# Fitting a minibinder to RPABC3

The surface this binder covers is a stretch of beta sheet with an accessible edge, flanked by hydrophobic patches and loops. It belongs to RPABC3 from Stramenopiles, a subunit shared by RNA polymerases I, II and III.

Target sequence: MATELFEDIFEVRQLNPDGKKFDKVTRVVCKGVSYELELTLDVNSEVYRLRQNEKFTLALVSTLDLEGKPDDGTFNQSGKPTLLDRYDYGMYGKVFQYDHEGGNMVAIYASFGGLLMCLRGEQRHLHMIHNDTRIYCLLRKQ

Starting 63-residue binder: RWFFVPGIPLDLAEELDEAPEDGGLFVRVEEPVTLRTRLDDVDYEVELRPDGTATVRELPPRQ

This is the structural model for those sequences.
Amino acid sequence: MATELFEDIFEVRQLNPDGKKFDKVTRVVCKGVSYELELTLDVNSEVYRLRQNEKFTLALVSTLDLEGKPDDGTFNQSGKPTLLDRYDYGMYGKVFQYDHEGGNMVAIYASFGGLLMCLRGEQRHLHMIHNDTRIYCLLRKQ
Amino acid sequence: RWFFVPGIPLDLAEELDEAPEDGGLFVRVEEPVTLRTRLDDVDYEVELRPDGTATVRELPPRQ
């Protein structure tokens, strides 16, 4: 069983809301389809293009192992199938901030080699994500 | 077929006050793509090809 921390489908609402500051990075602001969530995410737009109104699946996982084996921090290139095989694009990084915003609302921040994520919504949908943990962010188009 | 490209996208590296110690990008390519990254204060240009091969070239230091 893969250890999944979070999954939803998001719809892109805005691209580069404050103007495009980097040629190779696109910031997308998205809304969750299944839950009332807001996502702001930087992606490497040389290899992964997201367009206005496009829908994609975002998953946050603690391991790429299909049987849920805990991650050891290395990428195994032996050819063994991994969770990456179900997706189009992935990032590895760290949750660096978990804010409680009042009520049951939380905001979670992660950095994937400098590419930032902010995921905001009700704690009941986000409670499996923990501060100061290493995670993978996996994307696929609908 | 999957590549792991560690480091910070070069465009971002010049603007960050504090770089994460690790992180990176997993990509699968259908056509050759060139990425630029900074890893351990060295700039690299990496060409990734659909056949699973890659070319890595160290770039000169920036001023």

At the start, the binder's second strand pairs with that edge, with backbone hydrogen bonds from G24 to target Y92 and from F26 to target G90. Target residues are always labelled as such, and all others are the binder's. Every structure and outcome here comes from computer prediction, and none has been measured. Each candidate is made from, and compared with, the best design so far.

## 1. F26Y

F26 nestles among target L64, F75, L84, G90, M91 and Y136. Does F26Y improve the fit?

No, predicted binding is about the same, and the change is not kept. Tyrosine retains all these contacts except target M91, while R28 gains a salt bridge to target D88. The site seems to accept the hydroxyl without rewarding it.

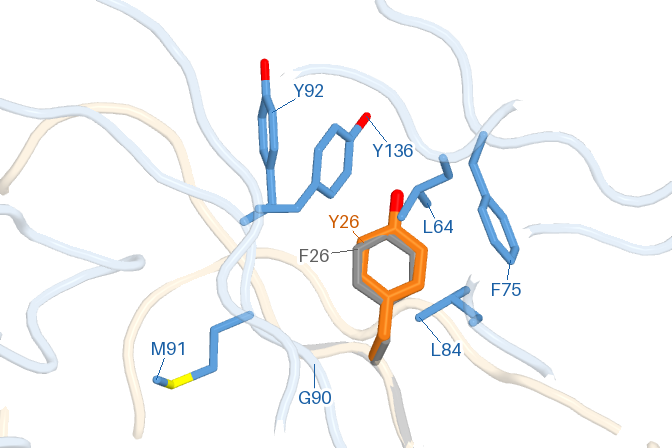
F26Y, with the old side chain gray, the new one orange and target residues including F75, L84 and Y136 blue. The close-ups each come from a single predicted structure, whose polar contacts are dashed; only those that persist from model to model count as bonds in the text.

## 2. F26S

F26S removes the ring that lies against target F75, L84 and their neighbours. Is it positive, negative or null for predicted affinity?

Negative, most likely, so F26 stays. The binder can no longer be placed reliably, leaving its contacts unknown. Serine is probably too small and polar for this hydrophobic patch.

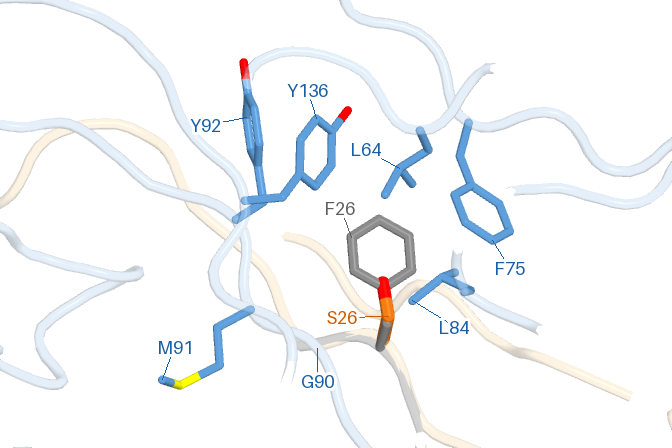
F26S among target L64, F75, L84 and Y136.

## 3. F4V and L35H

F4, in the first strand, touches target F75 and Y92, while L35, in the third, touches target E46. What do F4V and L35H do to the strength of the complex?

They are predicted to weaken it, and both are dropped. V4 reaches only target F75, and H35 hydrogen-bonds to target E46. Among other shifts, P9 leaves target L115. Lost packing may outweigh the new bond, but neither change can be blamed alone.

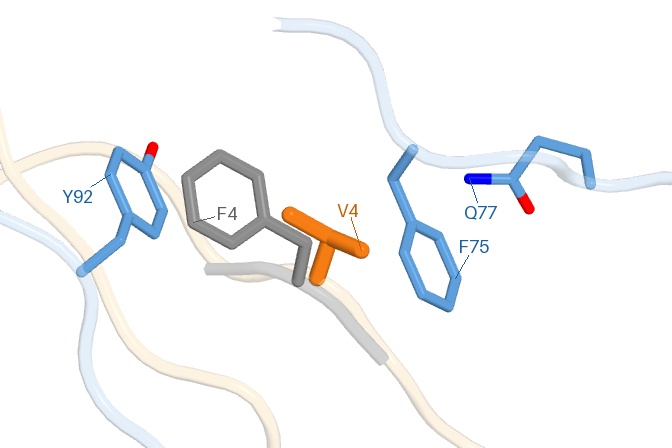
F4V beside target F75, Q77 and Y92.

## 4. D11S

D11, in the helix, touches target F22 and hydrogen-bonds to the backbone of target D23 and K24, close to the former's negative charge. With D11S, is predicted binding stronger or weaker?

Neither; it is about equal, and D11 stays. Serine touches target D23 and keeps that backbone bond but gives up the other contacts. Relief from charge repulsion may balance the loss.

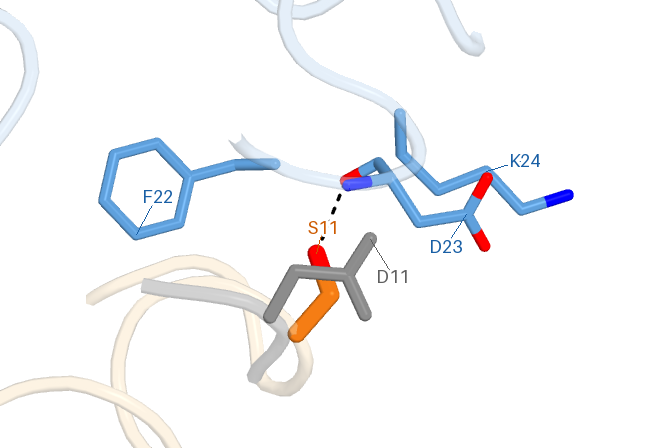
D11S beside target F22, D23 and K24.

## 5. V27I

V27, in the pairing strand, rests against target V47. Does V27I improve complementarity?

No, predicted binding worsens, so valine remains. Isoleucine still meets target V47, while I8 gains contact with target G113 and P9 loses target L115. The extra carbon may nudge the binder out of position, though the contacts offer no clear explanation.

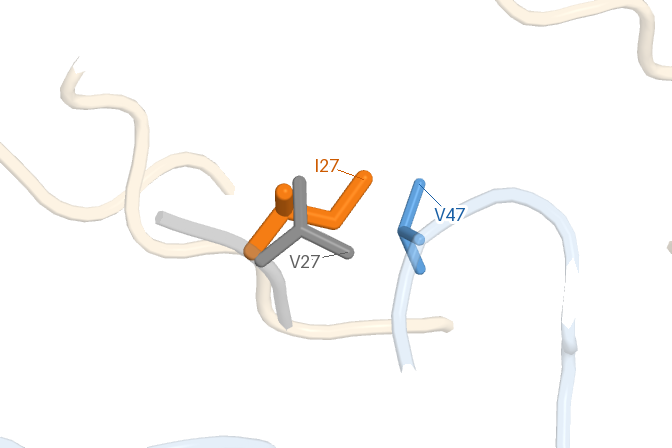
V27I next to target V47.

## 6. G23L

G23, in the loop just before the pairing strand, only grazes target Y92 and G113. How does G23L rate for predicted affinity?

Strongly negative, most likely, and it is discarded. No dependable bound arrangement emerges. Glycine may be needed because space is tight, or because it allows a backbone bend that leucine resists.

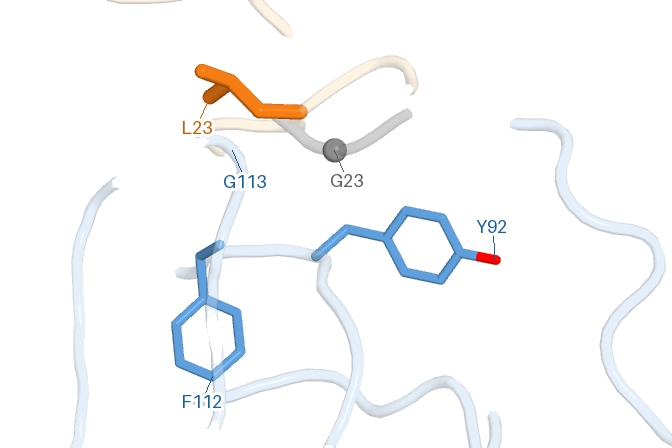
G23L near target Y92, F112 and G113.

## 7. A13D and A19V

Neither A13 in the helix nor A19 in the following loop touches the target consistently. What do A13D and A19V do to the complex's predicted strength?

Nothing notable, and the pair is not kept. D13 finds no steady partner, while V19 reaches target F96 and L116. P20 gains contacts with target F96 and S111, and L16 replaces L12 against target G114. Both changes may be neutral, or their effects may cancel.

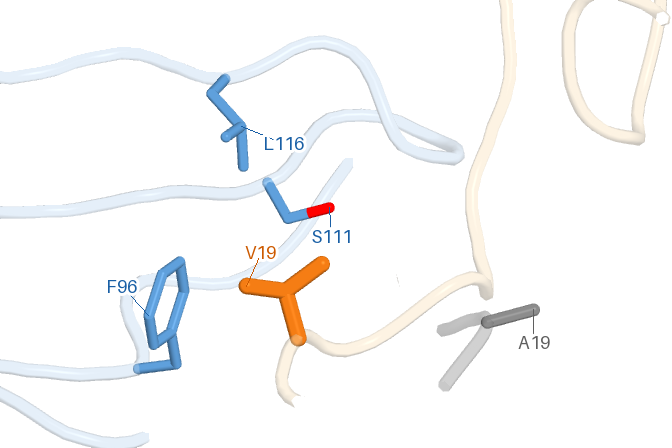
A19V near target F96, S111 and L116, with the old binder laid onto the new pose.

## 8. L12K

L12, in the helix, lies against target F22, G114 and L115. Is the L12K candidate expected to bind more strongly or more weakly?

About equally, so L12 stays. Lysine loses target L115 but adds a salt bridge to target D42 and a hydrogen bond to the backbone of target G114. It also approaches the positive charge of target R27, which may help offset those gains.

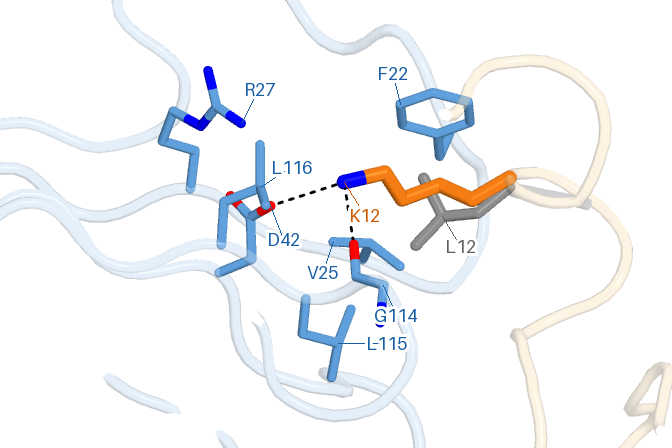
L12K among target F22, R27, D42, G114 and L115.

## 9. F4P

F4 leans on the rings of target F75 and Y92. Does F4P make the surfaces fit better?

No, computed binding is essentially unchanged, and proline is not adopted. It touches target F75 and Q77, and several contacts shift elsewhere. Side-chain contact with target Y92 therefore looks dispensable, so its loss alone probably does not explain candidate 3.

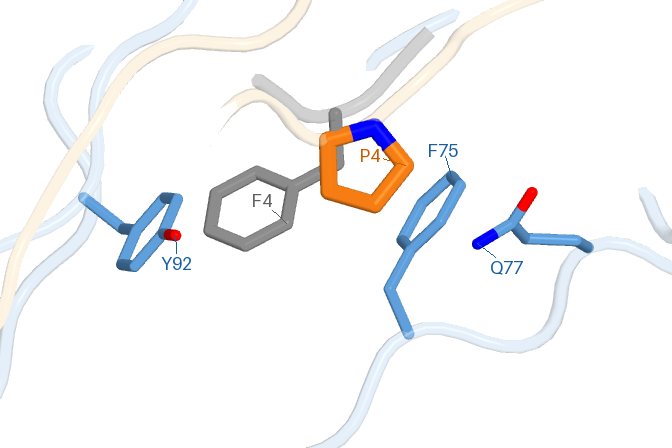
F4P beside target F75, Q77 and Y92.

## 10. L25E and F26A

In the pairing strand, L25 touches target N44 and Y89, and F26 covers the patch around target L84. Are L25E and F26A together positive, negative or null for predicted affinity?

Negative, most likely, and neither is kept. The modelled placement is too uncertain to read contacts from. The strand probably suffers from losing hydrophobic surface, though each change's share is unknown.

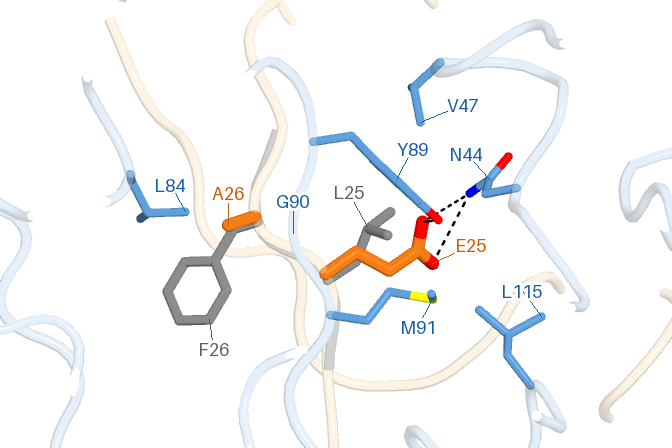
L25E and F26A near target N44, L84, Y89 and M91.

## 11. F26V

The ring of F26 reaches target L64, M91 and Y136 as well as target F75, L84 and G90. What does F26V do to the strength of the complex?

Nothing notable is predicted, and the starting design stands. Valine keeps only the latter group, along with the backbone bond, while L25 gains target M91 and V27 gains target Y89. A ring appears unnecessary here if the replacement is hydrophobic and suits a strand.

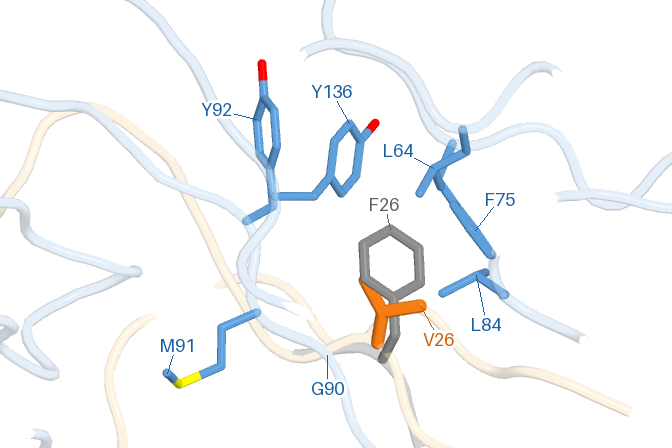
F26V among target F75, L84, G90 and Y136.

## 12. F4Y and F26I

F4 touches target F75 and Y92, and F26 occupies the adjoining patch around target L84. With F4Y and F26I, is predicted binding stronger or weaker?

Stronger, and this becomes the best design so far. Y4 keeps the same partners. I26 touches target F75, L84, G90 and Y136 and preserves the backbone bond, while V27 gains target Y89. Isoleucine may combine valine's preference for strands with longer reach, but neither change is tested alone, so the credit cannot be assigned.

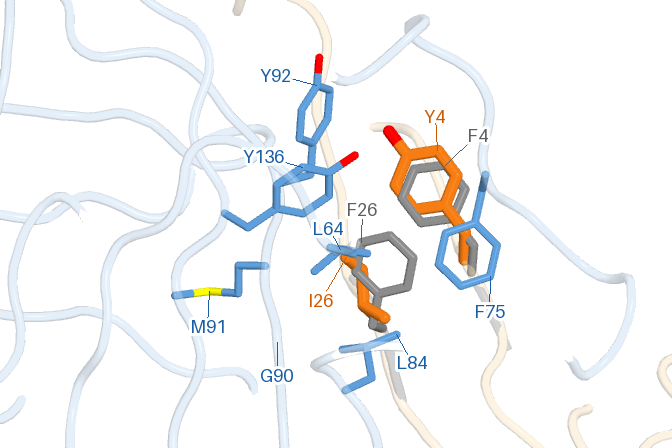
F26I and F4Y near target F75, L84, Y92 and Y136.

## 13. I8V

I8, in the loop before the helix, just brushes target G113. Does I8V improve complementarity?

Yes, in that predicted binding improves, and I8V is carried forward. Valine also just brushes target G113, while P20 gains contact with target G114. The local contacts do not explain the gain, which may come from the loops settling differently.

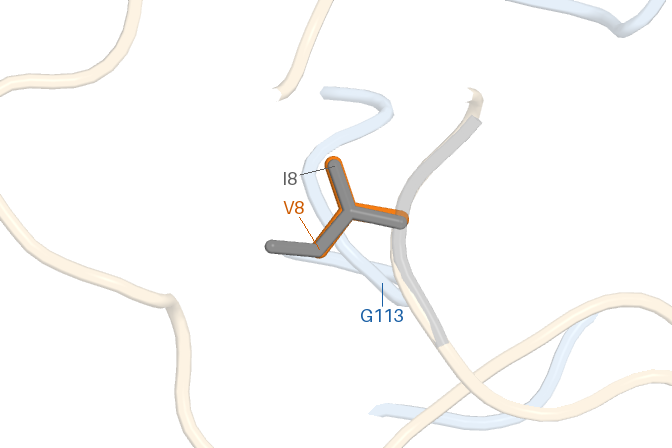
I8V next to target G113.

## 14. E21L

The loop residue E21 forms a salt bridge with target K94. Is E21L positive, negative or null for computed affinity?

Null, most likely, so E21 remains. Leucine gives up the bridge and hardly reaches target G113, while the helix contacts rearrange. The bridge may contribute little, as is common for charge pairs exposed to water.

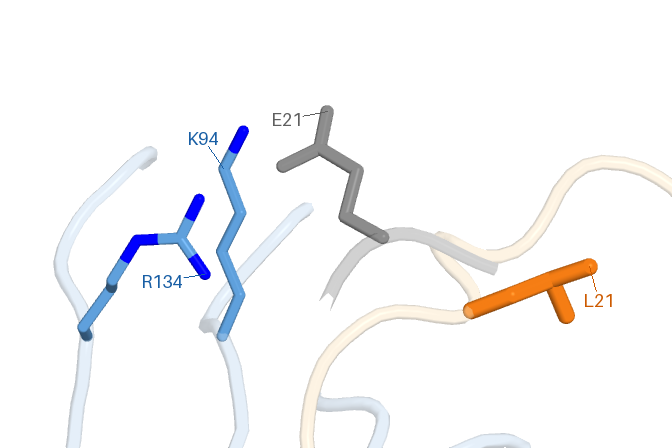
E21L near target K94 and R134.

## 15. A19V

A19 still has no steady partner on the target. What does A19V alone do to the strength of the complex?

It is predicted to strengthen it, and the change joins the best design so far. V19 meets target L116, L16 meets target G114, and P20 shifts from target G114 to target F96. Added hydrophobic contact plausibly anchors the loop. Candidate 7 may have missed this benefit because it included A13D or lacked the changes adopted since.

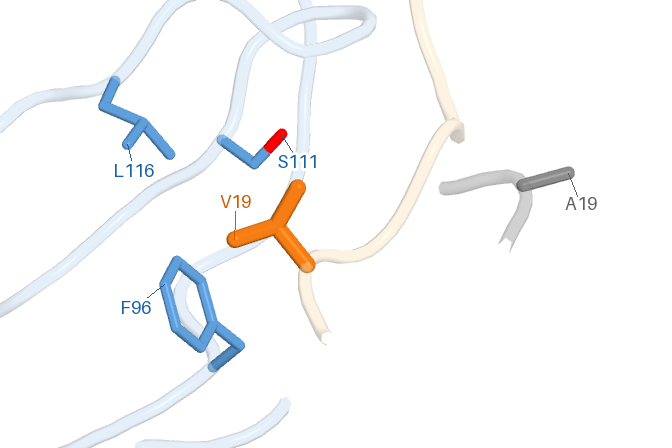
A19V near target F96, S111 and L116, with the old binder superimposed on the new pose.

## 16. V8S

V8 makes only glancing contact with target G113. Does V8S make predicted binding stronger or weaker?

Weaker, so valine stays. Serine hydrogen-bonds to the backbone of target G113, but L16 loses target G114 and P20 loses both its packing and its hydrogen bond with target S111. The new bond apparently cannot repay the disturbance nearby.

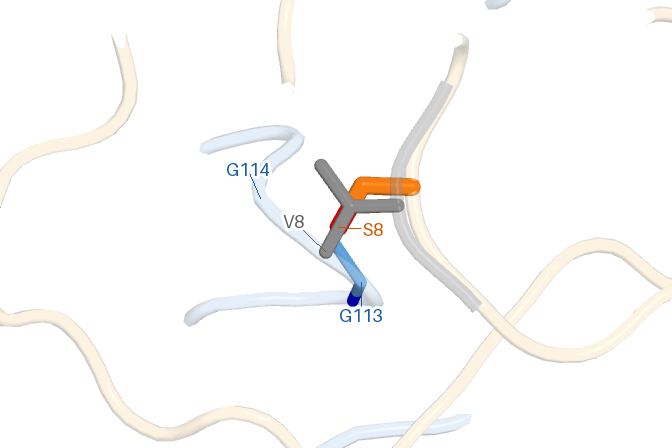
V8S beside target G113 and G114.

## 17. L25N and I26A

L25 now touches target N44, Y89 and M91, and I26 touches target F75, L84, G90 and Y136. Do L25N and I26A improve the fit?

No, predicted binding is far worse, and both are rejected. No trustworthy complex is modelled. As in candidate 10, combining a polar residue at 25 with alanine at 26 probably strips away the packing that supports the paired strands.

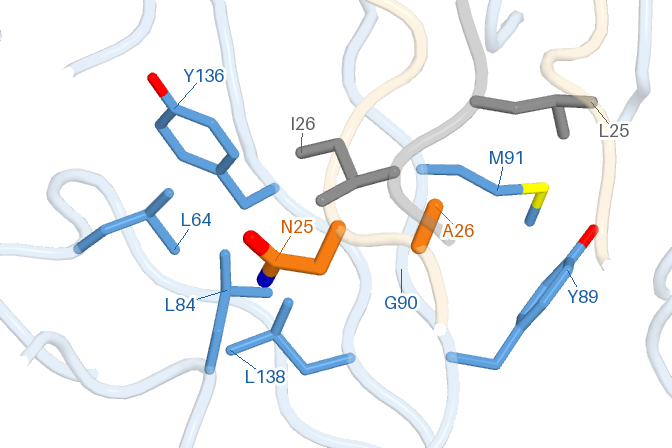
L25N and I26A near target L84, Y89, M91 and Y136, with the variant laid onto the earlier design's pose.

## The resulting design

The best design overall is candidate 15, which carries F4Y, I8V, A19V and F26I and is predicted to bind far better than the start.

Final sequence: RWFYVPGVPLDLAEELDEVPEDGGLIVRVEEPVTLRTRLDDVDYEVELRPDGTATVRELPPRQ

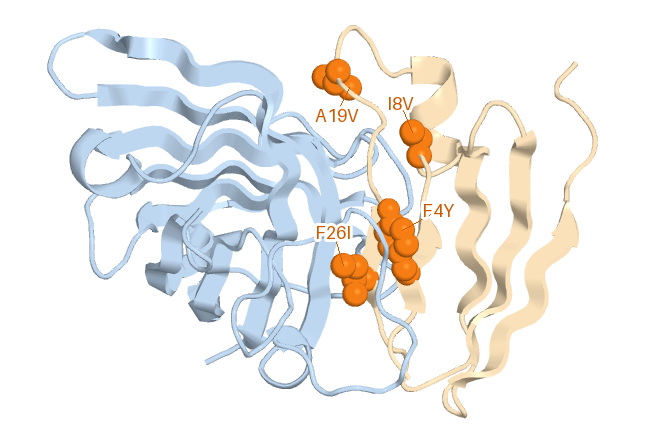
The whole final complex, with the target pale blue, the binder pale orange and side chains that differ from the start as orange spheres.

## What does this target want from a binder?

The predictions favor a strand that pairs with target G90 and Y92 and carries hydrophobic side chains at positions 25 to 27. At 26, facing target F75 and L84, phenylalanine, tyrosine and valine fare about equally, and isoleucine combined with Y4 does better. L25 and V27 cover the region around target V47 and Y89, while the rings of W2 and Y4 flank target F75.

A second area of contact joins D11, L12 and E15 to target F22, and V19 and P20 to target L116 and F96. Here the predictions favor valine at 8 over isoleucine or serine and, with the other adopted changes in place, valine over alanine at 19.

They disfavor leucine in place of G23, isoleucine at 27, serine at 26, a polar residue at 25 together with alanine at 26, and the F4V and L35H pair. None of the candidates that trade a hydrophobic side chain for a new hydrogen bond or salt bridge improves predicted binding.